# Interface changes in a minibinder against a LysR substrate-binding domain

The target is a LysR substrate-binding domain-containing protein from Erysipelotrichales, and the sequence used here may be a single domain of it. The site is mostly helical and combines a cluster of arginines with exposed aliphatic and aromatic side chains, bordered by a loop.

Target sequence: MKRSDFFTKEHDILHITSNAHTYPLSALNKTELLLRPLSHNNLNTVINGTLFSGNGYEPLNIYLRLQFQDGINEDLLLTPQPVIRHNLDYYEMVRRGRRLQEILNYWLKEIEATAKTAAQPR

Starting design, a helical minibinder of 76 residues: SALQRAKARLFEALQRGGASNEEIIRLLQVLDKAVERVVDEEARRQGYSPEERMDRIEERFARAVGRVLARYRANQ

Structure prediction before any mutation:
């Protein structure tokens, strides 16, 4: 997996690879990992290694949701093909999503530091 | 090396069966940290940007997991 398969950054502009949409990076409010069973259209949230609802054997698509200001969402599909919970493919996709969240957080902290109101790392 | 040990531990857990989700996640986290250490040494020597560092971590992690999975599937 390459980060550029999902998004790239030019200065403070985030470019979404799949649809060519662009956003100021500062407009990004939060990111979430969402698990979506193929038998359902509802998305759920993955939180720090806790797996969410489903019977555990359904094929899942995993998305990284980028939530921007004004309620705009970009859902980035991380799974090139659906994965089964409890397989290494599933854990690899979740890890991929968390790494993408990490680089986005680094970029946001850089913008915050440039604004002179630096937040201390926790 | 810590990378080779992390790969071996993951393979052993898969081969043995019965590993919990929490154990698999922990072994993947150990592998991830081992990959990160190797890449950070390279980054220190070559001056990788944060973007390059992340891309290298992802590439090496995916390769390590892929090799473990291929070995495990070959034994099925």
């Amino acid at each position: 997996m390459k980060r550029s398969d999902f998004f790239t950054k030019e200065h403070d502009i985030l470019h979404i690879t799949s649809n060519a949409h662009t956003y100021p990076l500062s407009a990004l409010n939060k990111t979430e990992l969402l698990l979506r069973p193929l038998s359902h259209n509802n998305l759920n949230t993955v939180i720090n290694g806790t797996l969410f609802s489903g019977n555990g054997y359904e094929p899942l698509n995993i998305y990284l949701r980028l939530q921007f200001q004004d309620g705009i969402n970009e859902d980035l599909l991380l799974t090139p093909q659906p994965v089964i919970r409890h397989n290494l493919d599933y854990y690899e996709m979740v890890r991929r999503g968390r790494r993408l969240q990490e680089i986005l957080n680094y970029w946001l902290k850089e913008i915050e530091a440039t604004a002179k109101t630096a937040a201390q790392p926790r | 090396s810590a990378l080779q040990r992390a790969k071996a531990r993951l393979f052993e857990a898969l081969q043995r069966g019965g590993a919990s989700n929490e154990e698999i996640i922990r072994l993947l986290q150990v592998l991830d940290k081992a990959v990160e250490r190797v890449v950070d040494e390279e980054a220190r020597r070559q001056g990788y940007s944060p973007e390059e560092r992340m891309d290298r971590i992802e590439e090496r992690f995916a390769r390590a997991v892929g090799r473990v999975l291929a070995r495990y599937r070959a034994n099925q």

All structures and binding effects described here are computed, not measured.

In the starting model, binder residues Leu10, Leu14, Ile24, Ile25, Leu28 and Leu69 cover a patch formed by target Leu88 and Tyr91. The binder's Asp32, Glu36 and Glu58 face target Arg95 and Arg99, while its Glu51 and Asp55 lie by target Arg3. Each variant is made from, and compared with, the best design up to that point, called the working design. Changes are carried forward only where stated.

## The arginine cluster and its flanks

Variant 1 combines N21R and D32E, and predicted affinity falls. In the working design, binder Asn21 hydrogen bonds to target His86 and Tyr91, and binder Asp32 forms salt bridges with target Arg95 and Arg99. Glutamate keeps the charge but reaches farther, while arginine is much bulkier than asparagine. Either could disturb the fit of helix 2, but the variant cannot be placed reliably on the target.

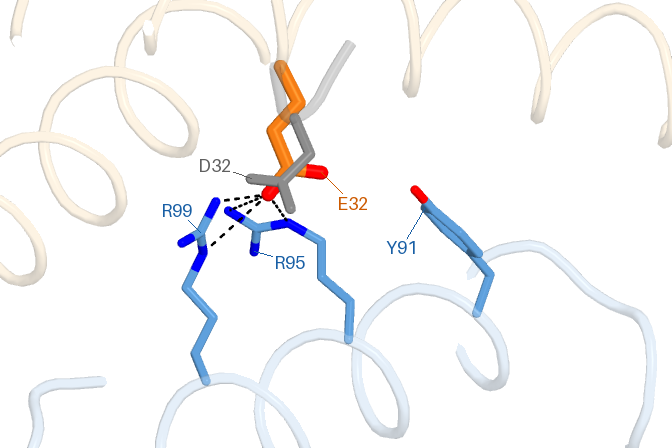
D32E beside target Tyr91, Arg95 and Arg99, with the old side chain in gray, the new one in orange and target residues in blue. Dashes in these pictures mark polar contacts in a single prediction; the text goes by what most predictions agree on, which may be fewer bonds.

Variant 2, with E36R and E51D, is a far poorer predicted binder. Binder Glu36 normally pairs with target Arg99, and binder Glu51 rests against target Arg3 while hydrogen bonding to Trp107. The new arrangement is uncertain. Charge reversal at position 36 may cause repulsion, and the shorter aspartate may fall short of the tryptophan.

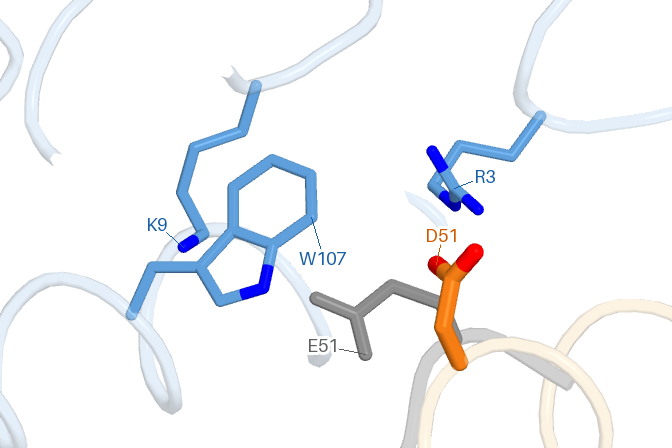
E51D overlaid on the earlier design's pose, with target Arg3, Lys9 and Trp107.

Variant 3 carries E58R alone, and predicted binding is sharply reduced. Glu58, on binder helix 3, forms salt bridges with target Arg95 and Arg99. No dependable complex emerges for the variant, but the likely cause is that a positive side chain now faces the positive cluster that the glutamate helped to neutralize.

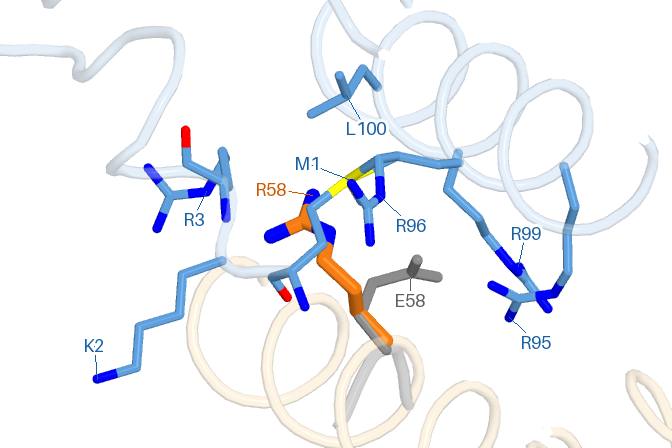
E58R overlaid on the earlier design's pose, among target residues including Arg3, Arg95, Arg96 and Arg99.

Variant 4 pairs D32N with L69V and underperforms in silico. Asparagine resembles binder Asp32 in shape but lacks its charge for target Arg95 and Arg99. Valine has less reach than binder Leu69, which touches target Leu88. With the bound geometry unresolved, either loss could be responsible.

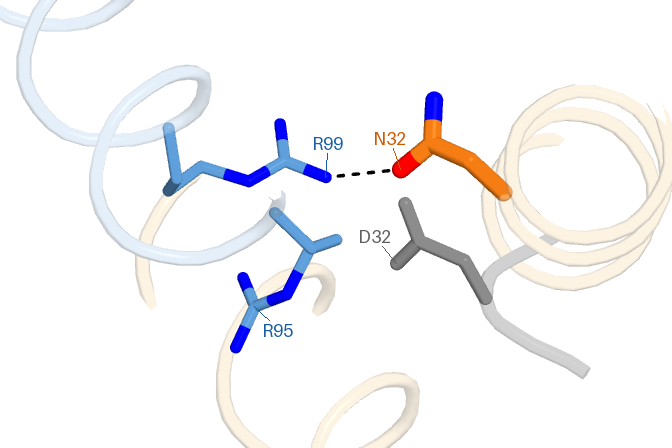
D32N with target Arg95 and Arg99.

In variant 5, E36N lowers predicted affinity. A shorter, neutral amide cannot reproduce the salt bridge from binder Glu36 to target Arg99. Although the position of Asn36 is uncertain, this isolated change suggests that the acid itself is useful, since a penalty appears even without reversing the charge.

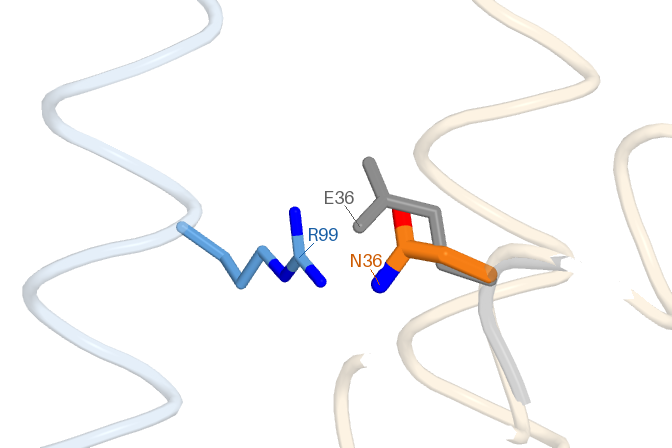
E36N overlaid on the earlier design's pose, with target Arg99.

## The Leu88 patch and the adjoining loop

Variant 6 introduces F61L, V65L and L69Y along helix 3, and predicted binding is reduced. Beforehand, binder Phe61 lies against target Arg95, Val65 grazes target Glu92, and Leu69 meets target Leu88. The changes remove a flat ring from beside the arginine and add bulk farther along the helix. The modelled complex is too uncertain to show which matters.

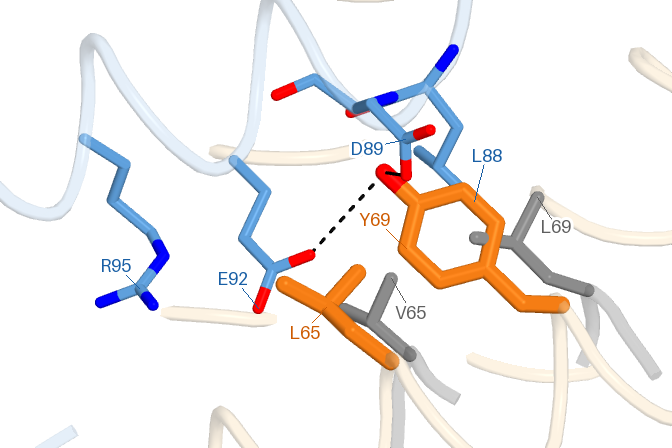
L69Y and V65L with target Leu88, Asp89, Glu92 and Arg95.

Variant 7, carrying N21G and I57L, is a poorer predicted binder. Glycine removes the side chain of binder Asn21, the hydrogen-bonding partner of target His86 and Tyr91, and may loosen helix 2. Leucine alters the branching where binder Ile57 meets target Arg99. Both explanations are tentative, as the variant has no well-defined placement.

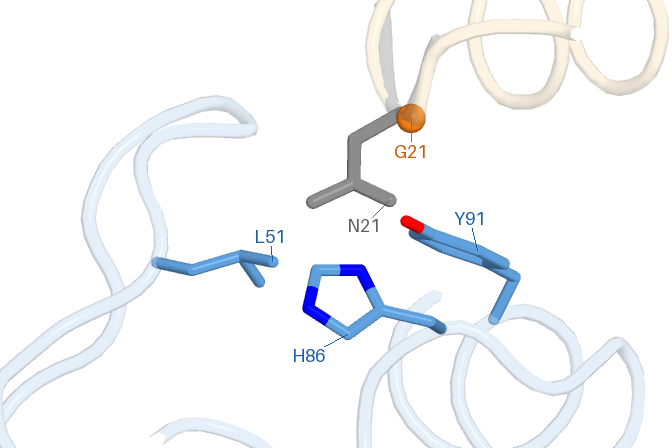
N21G overlaid on the earlier design's pose, with target Leu51, His86 and Tyr91.

Variant 8 brings together L14W, D32S and P50Y, and predicted affinity rises. Binder Trp14 keeps the leucine's contact with target Leu88 and extends over the loop residues His86 and Asn87. Binder Ser32 trades the aspartate's salt bridges for a hydrogen bond to target Arg95. Where Pro50 only skims target Ile103, Tyr50 sits against both Ile103 and Tyr106. The larger aromatic surfaces plausibly bury more of the site, although the three effects are not separated here. This variant becomes the working design.

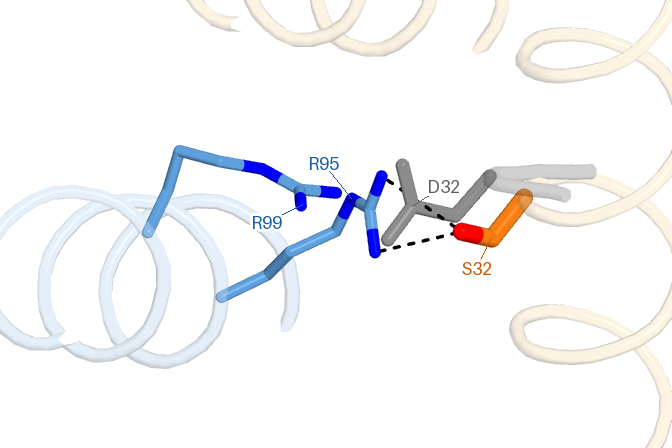
D32S with target Arg95 and Arg99.

## The near end of binder helix 3

Variant 9 makes the single reversion Y50P, and predicted affinity falls steeply. The tyrosine ring that covers target Ile103 and Tyr106 is gone, and the binder no longer settles into a clear orientation. In this background, which has serine at position 32, the interface appears to depend heavily on Tyr50.

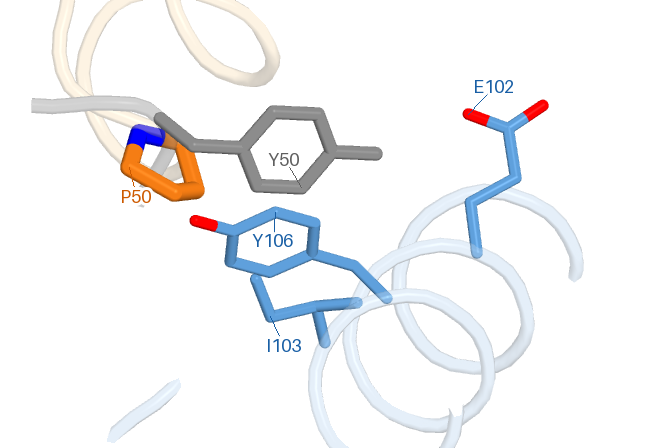
Y50P with target Glu102, Ile103 and Tyr106.

Variant 10, with W14L, Y50P and M54L, underperforms by a wide margin in silico. It withdraws both new aromatic side chains and replaces binder Met54, which lies across target Arg99, Glu102 and Ile103. The resulting contacts cannot be assigned. Because Y50P alone is already very costly, little can be concluded about either leucine.

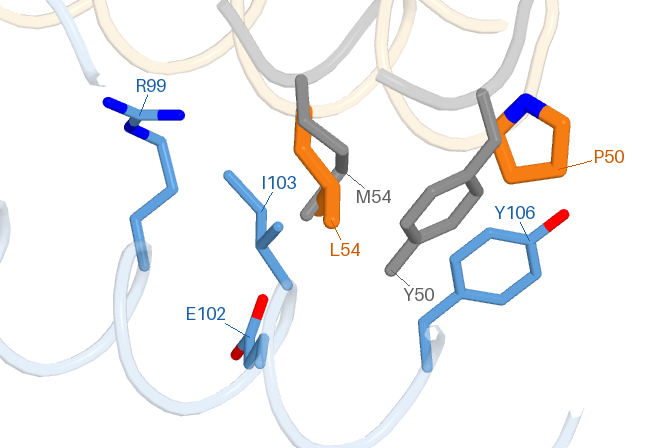
M54L and Y50P with target Arg99, Glu102, Ile103 and Tyr106.

With I24M and E58F, variant 11 shows greatly reduced predicted binding. In the working design, binder Ile24 touches target Tyr91, and binder Glu58 now pairs with target Arg96. The variant gives no trustworthy geometry. Losing the acid among the arginines would explain both this result and that of E58R, although Met24 may contribute.

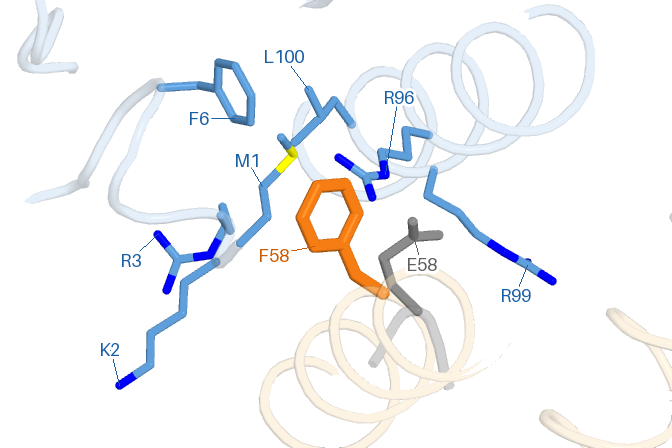
E58F among target residues including Arg3, Phe6, Arg96 and Arg99.

Variant 12 combines S32D, K33A and Y50P, leaving predicted binding essentially unchanged. Binder Asp32 regains salt bridges to target Arg95 and Arg99, Pro50 touches target Tyr106, and position 33 has no consistent partner as either lysine or alanine. Proline is therefore tolerated in this combination, possibly because the restored charge pairing offsets the missing ring. Variant 8 remains the working design.

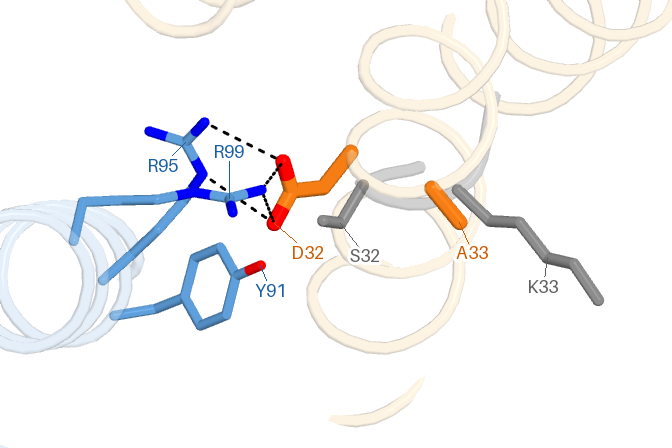
S32D and K33A with target Tyr91, Arg95 and Arg99.

## The target helix from Glu92 to Trp107

Variant 13 carries F61Y and outperforms the working design in silico. Binder Tyr61 preserves the ring contact with target Arg95, and also lies against target Glu92 and hydrogen bonds to it. The added hydroxyl seems well suited to a surface where an acid adjoins an arginine. The gain comes even though binder Val65 and Leu69 lose touch with target Leu88, and the change is kept.

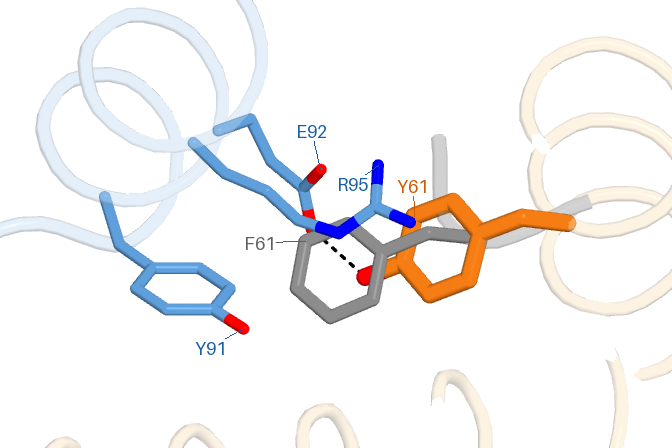
F61Y with target Tyr91, Glu92 and Arg95.

Variant 14, with M54V, is a better predicted binder. Binder Met54 contacts target Glu102 and Ile103 at this stage, whereas Val54 contacts Arg99 and Ile103. Binder Glu51 also moves onto Ile103 as Tyr50 leaves it. A compact side chain with little flexibility to lose may fit this space more economically. Val54 is carried forward.

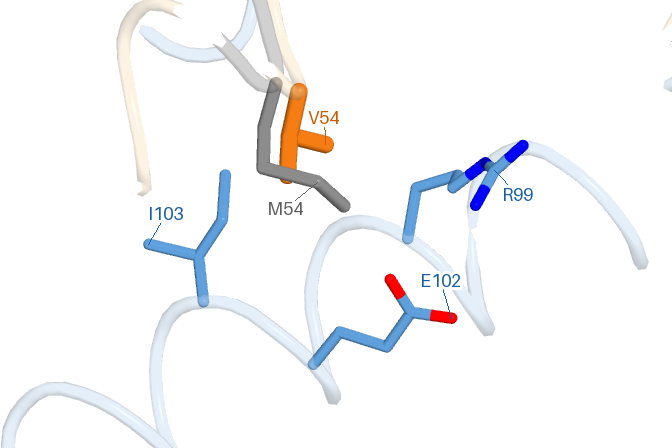
M54V with target Arg99, Glu102 and Ile103.

In variant 15, E51R causes a large fall in predicted affinity. Binder Glu51 nestles among target Arg3, Ile103 and Trp107 and hydrogen bonds to the tryptophan. Arg51 holds no stable contact, and the binder adopts a different pose. Arginine cannot accept a hydrogen bond from the indole and is probably repelled by Arg3.

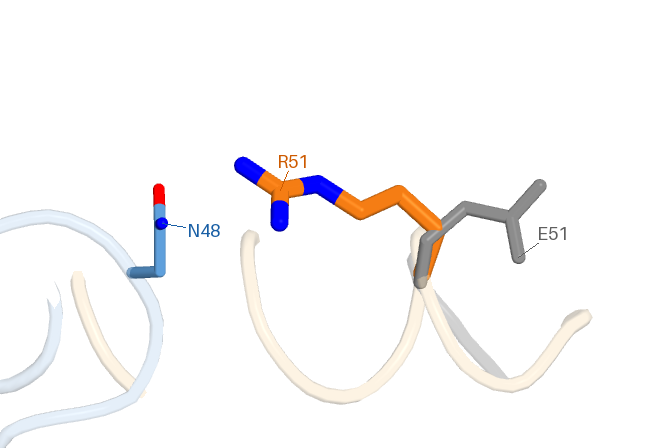
E51R with target Asn48, the old binder overlaid on the new pose.

Variant 16 joins S32D with R60L, and predicted binding is improved. In place of the serine's hydrogen bond to target Arg95, binder Asp32 lies against that arginine and forms salt bridges with it and Arg99. Charge pairing is the visible explanation. Binder position 60 has no lasting target contact before or after, but removing its positive charge could help indirectly. Both changes enter the working design.

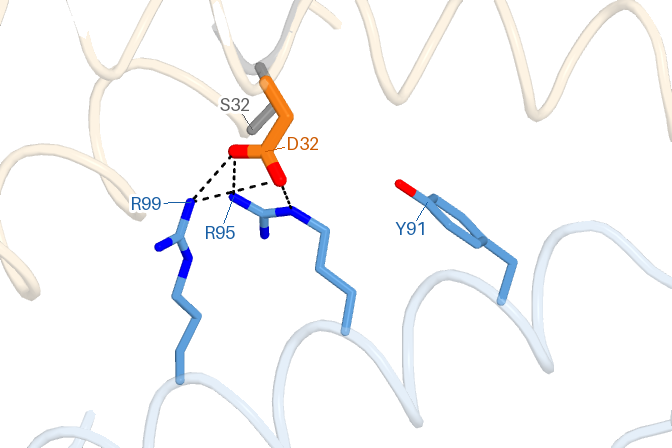
S32D with target Tyr91, Arg95 and Arg99.

## The edges of the interface and beyond

Variant 17 introduces N75S, with no appreciable shift in predicted affinity. The position lies near the binder's C terminus, where neither asparagine nor serine engages the target consistently, so a neutral result is reasonable. The change is not kept.

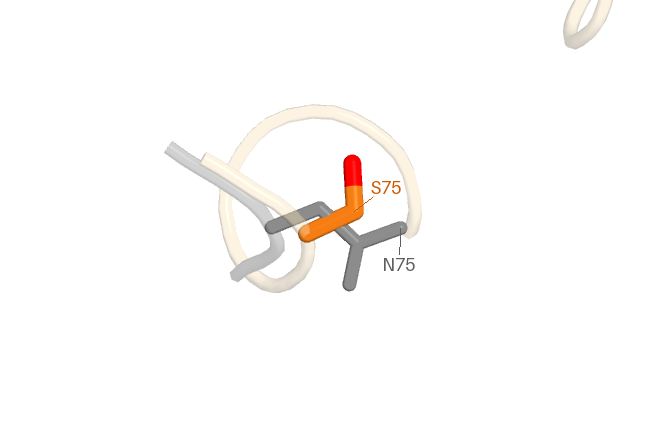
N75S, with no target residue near enough to draw.

Variant 18, carrying N21Y, performs about as well as the working design in silico. Binder Asn21 hydrogen bonds to the backbone of target His86, whereas Tyr21 spreads over His86, Asn87 and Leu88. Broader surface contact may roughly repay the lost hydrogen bond. The working design retains Asn21.

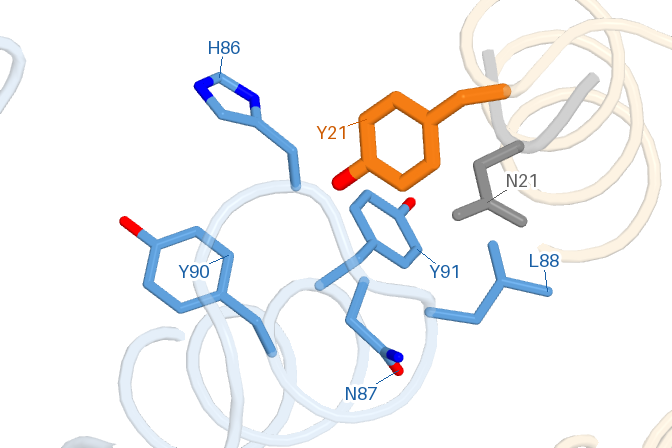
N21Y with target His86, Asn87, Leu88, Tyr90 and Tyr91.

Variant 19 combines Q29E and D55N and is a much poorer predicted binder. Binder position 29 touches target Tyr91 with either side chain. The salt bridge from binder Asp55 to target Arg3 becomes a hydrogen bond, and nearby, Glu51 loses contact with target Arg3 and Val54 with target Arg99 and Ile103. Neutralizing Asp55 may loosen this end of the interface, although a cost from the new charge at position 29 cannot be excluded.

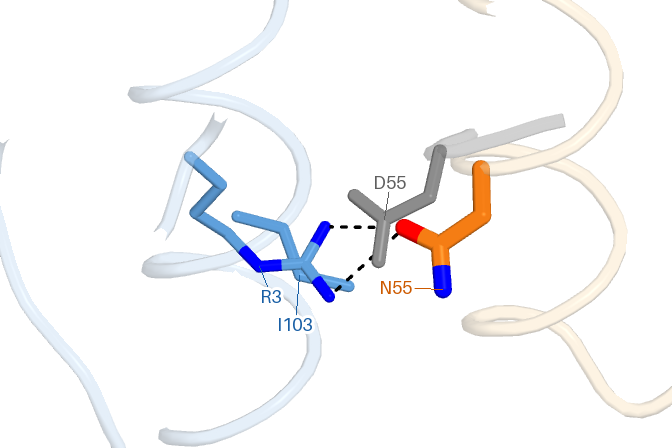
D55N with target Arg3 and Ile103.

## The interface as a whole

The best design is variant 16, a far better predicted binder than the starting design, with a confidently modelled interface. It carries L14W, P50Y, M54V, R60L and F61Y, and position 32 has returned to aspartate.

Final sequence: SALQRAKARLFEAWQRGGASNEEIIRLLQVLDKAVERVVDEEARRQGYSYEERVDRIEELYARAVGRVLARYRANQ

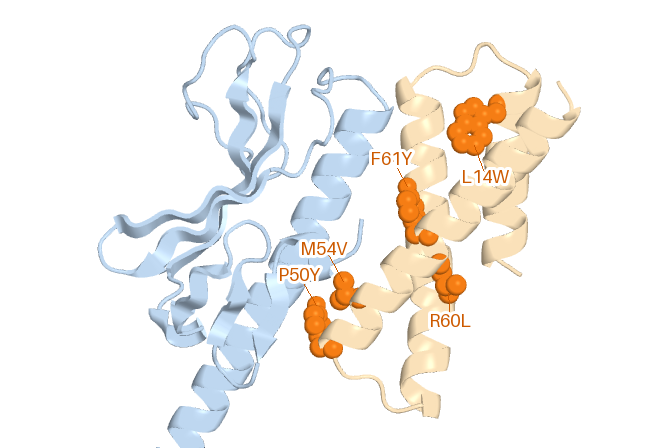
The final complex, with the target in pale blue, the binder in pale orange and side chains that differ from the start as orange spheres.

The predictions favor acidic side chains opposite the target's arginines: binder Asp32 and Glu58 at Arg95 and Arg99, Glu36 at Arg99, Asp55 at Arg3, and Glu51 between Arg3 and Trp107. Single changes support positions 36, 51 and 58, while the evidence for 32 and 55 comes from combinations.

Around these charges, they favor tyrosine at binder position 61 to engage target Glu92 and Arg95, a compact valine at 54 against target Arg99 and Ile103, and tyrosine at 50 beside target Tyr106, especially when Asp32 is absent. Binder Ile24, Ile25, Leu28 and Gln29 cover the target's Leu88 and Tyr91 patch, and position 21 accepts asparagine or tyrosine at the loop. Trp14 and Leu60 are never tested alone, and neither is among the final contacts.

The changes to avoid, according to the predictions, are those that neutralize the acids facing the arginines or remove the ring at position 50 without compensation, and especially those that put a positive charge at binder position 51 or 58.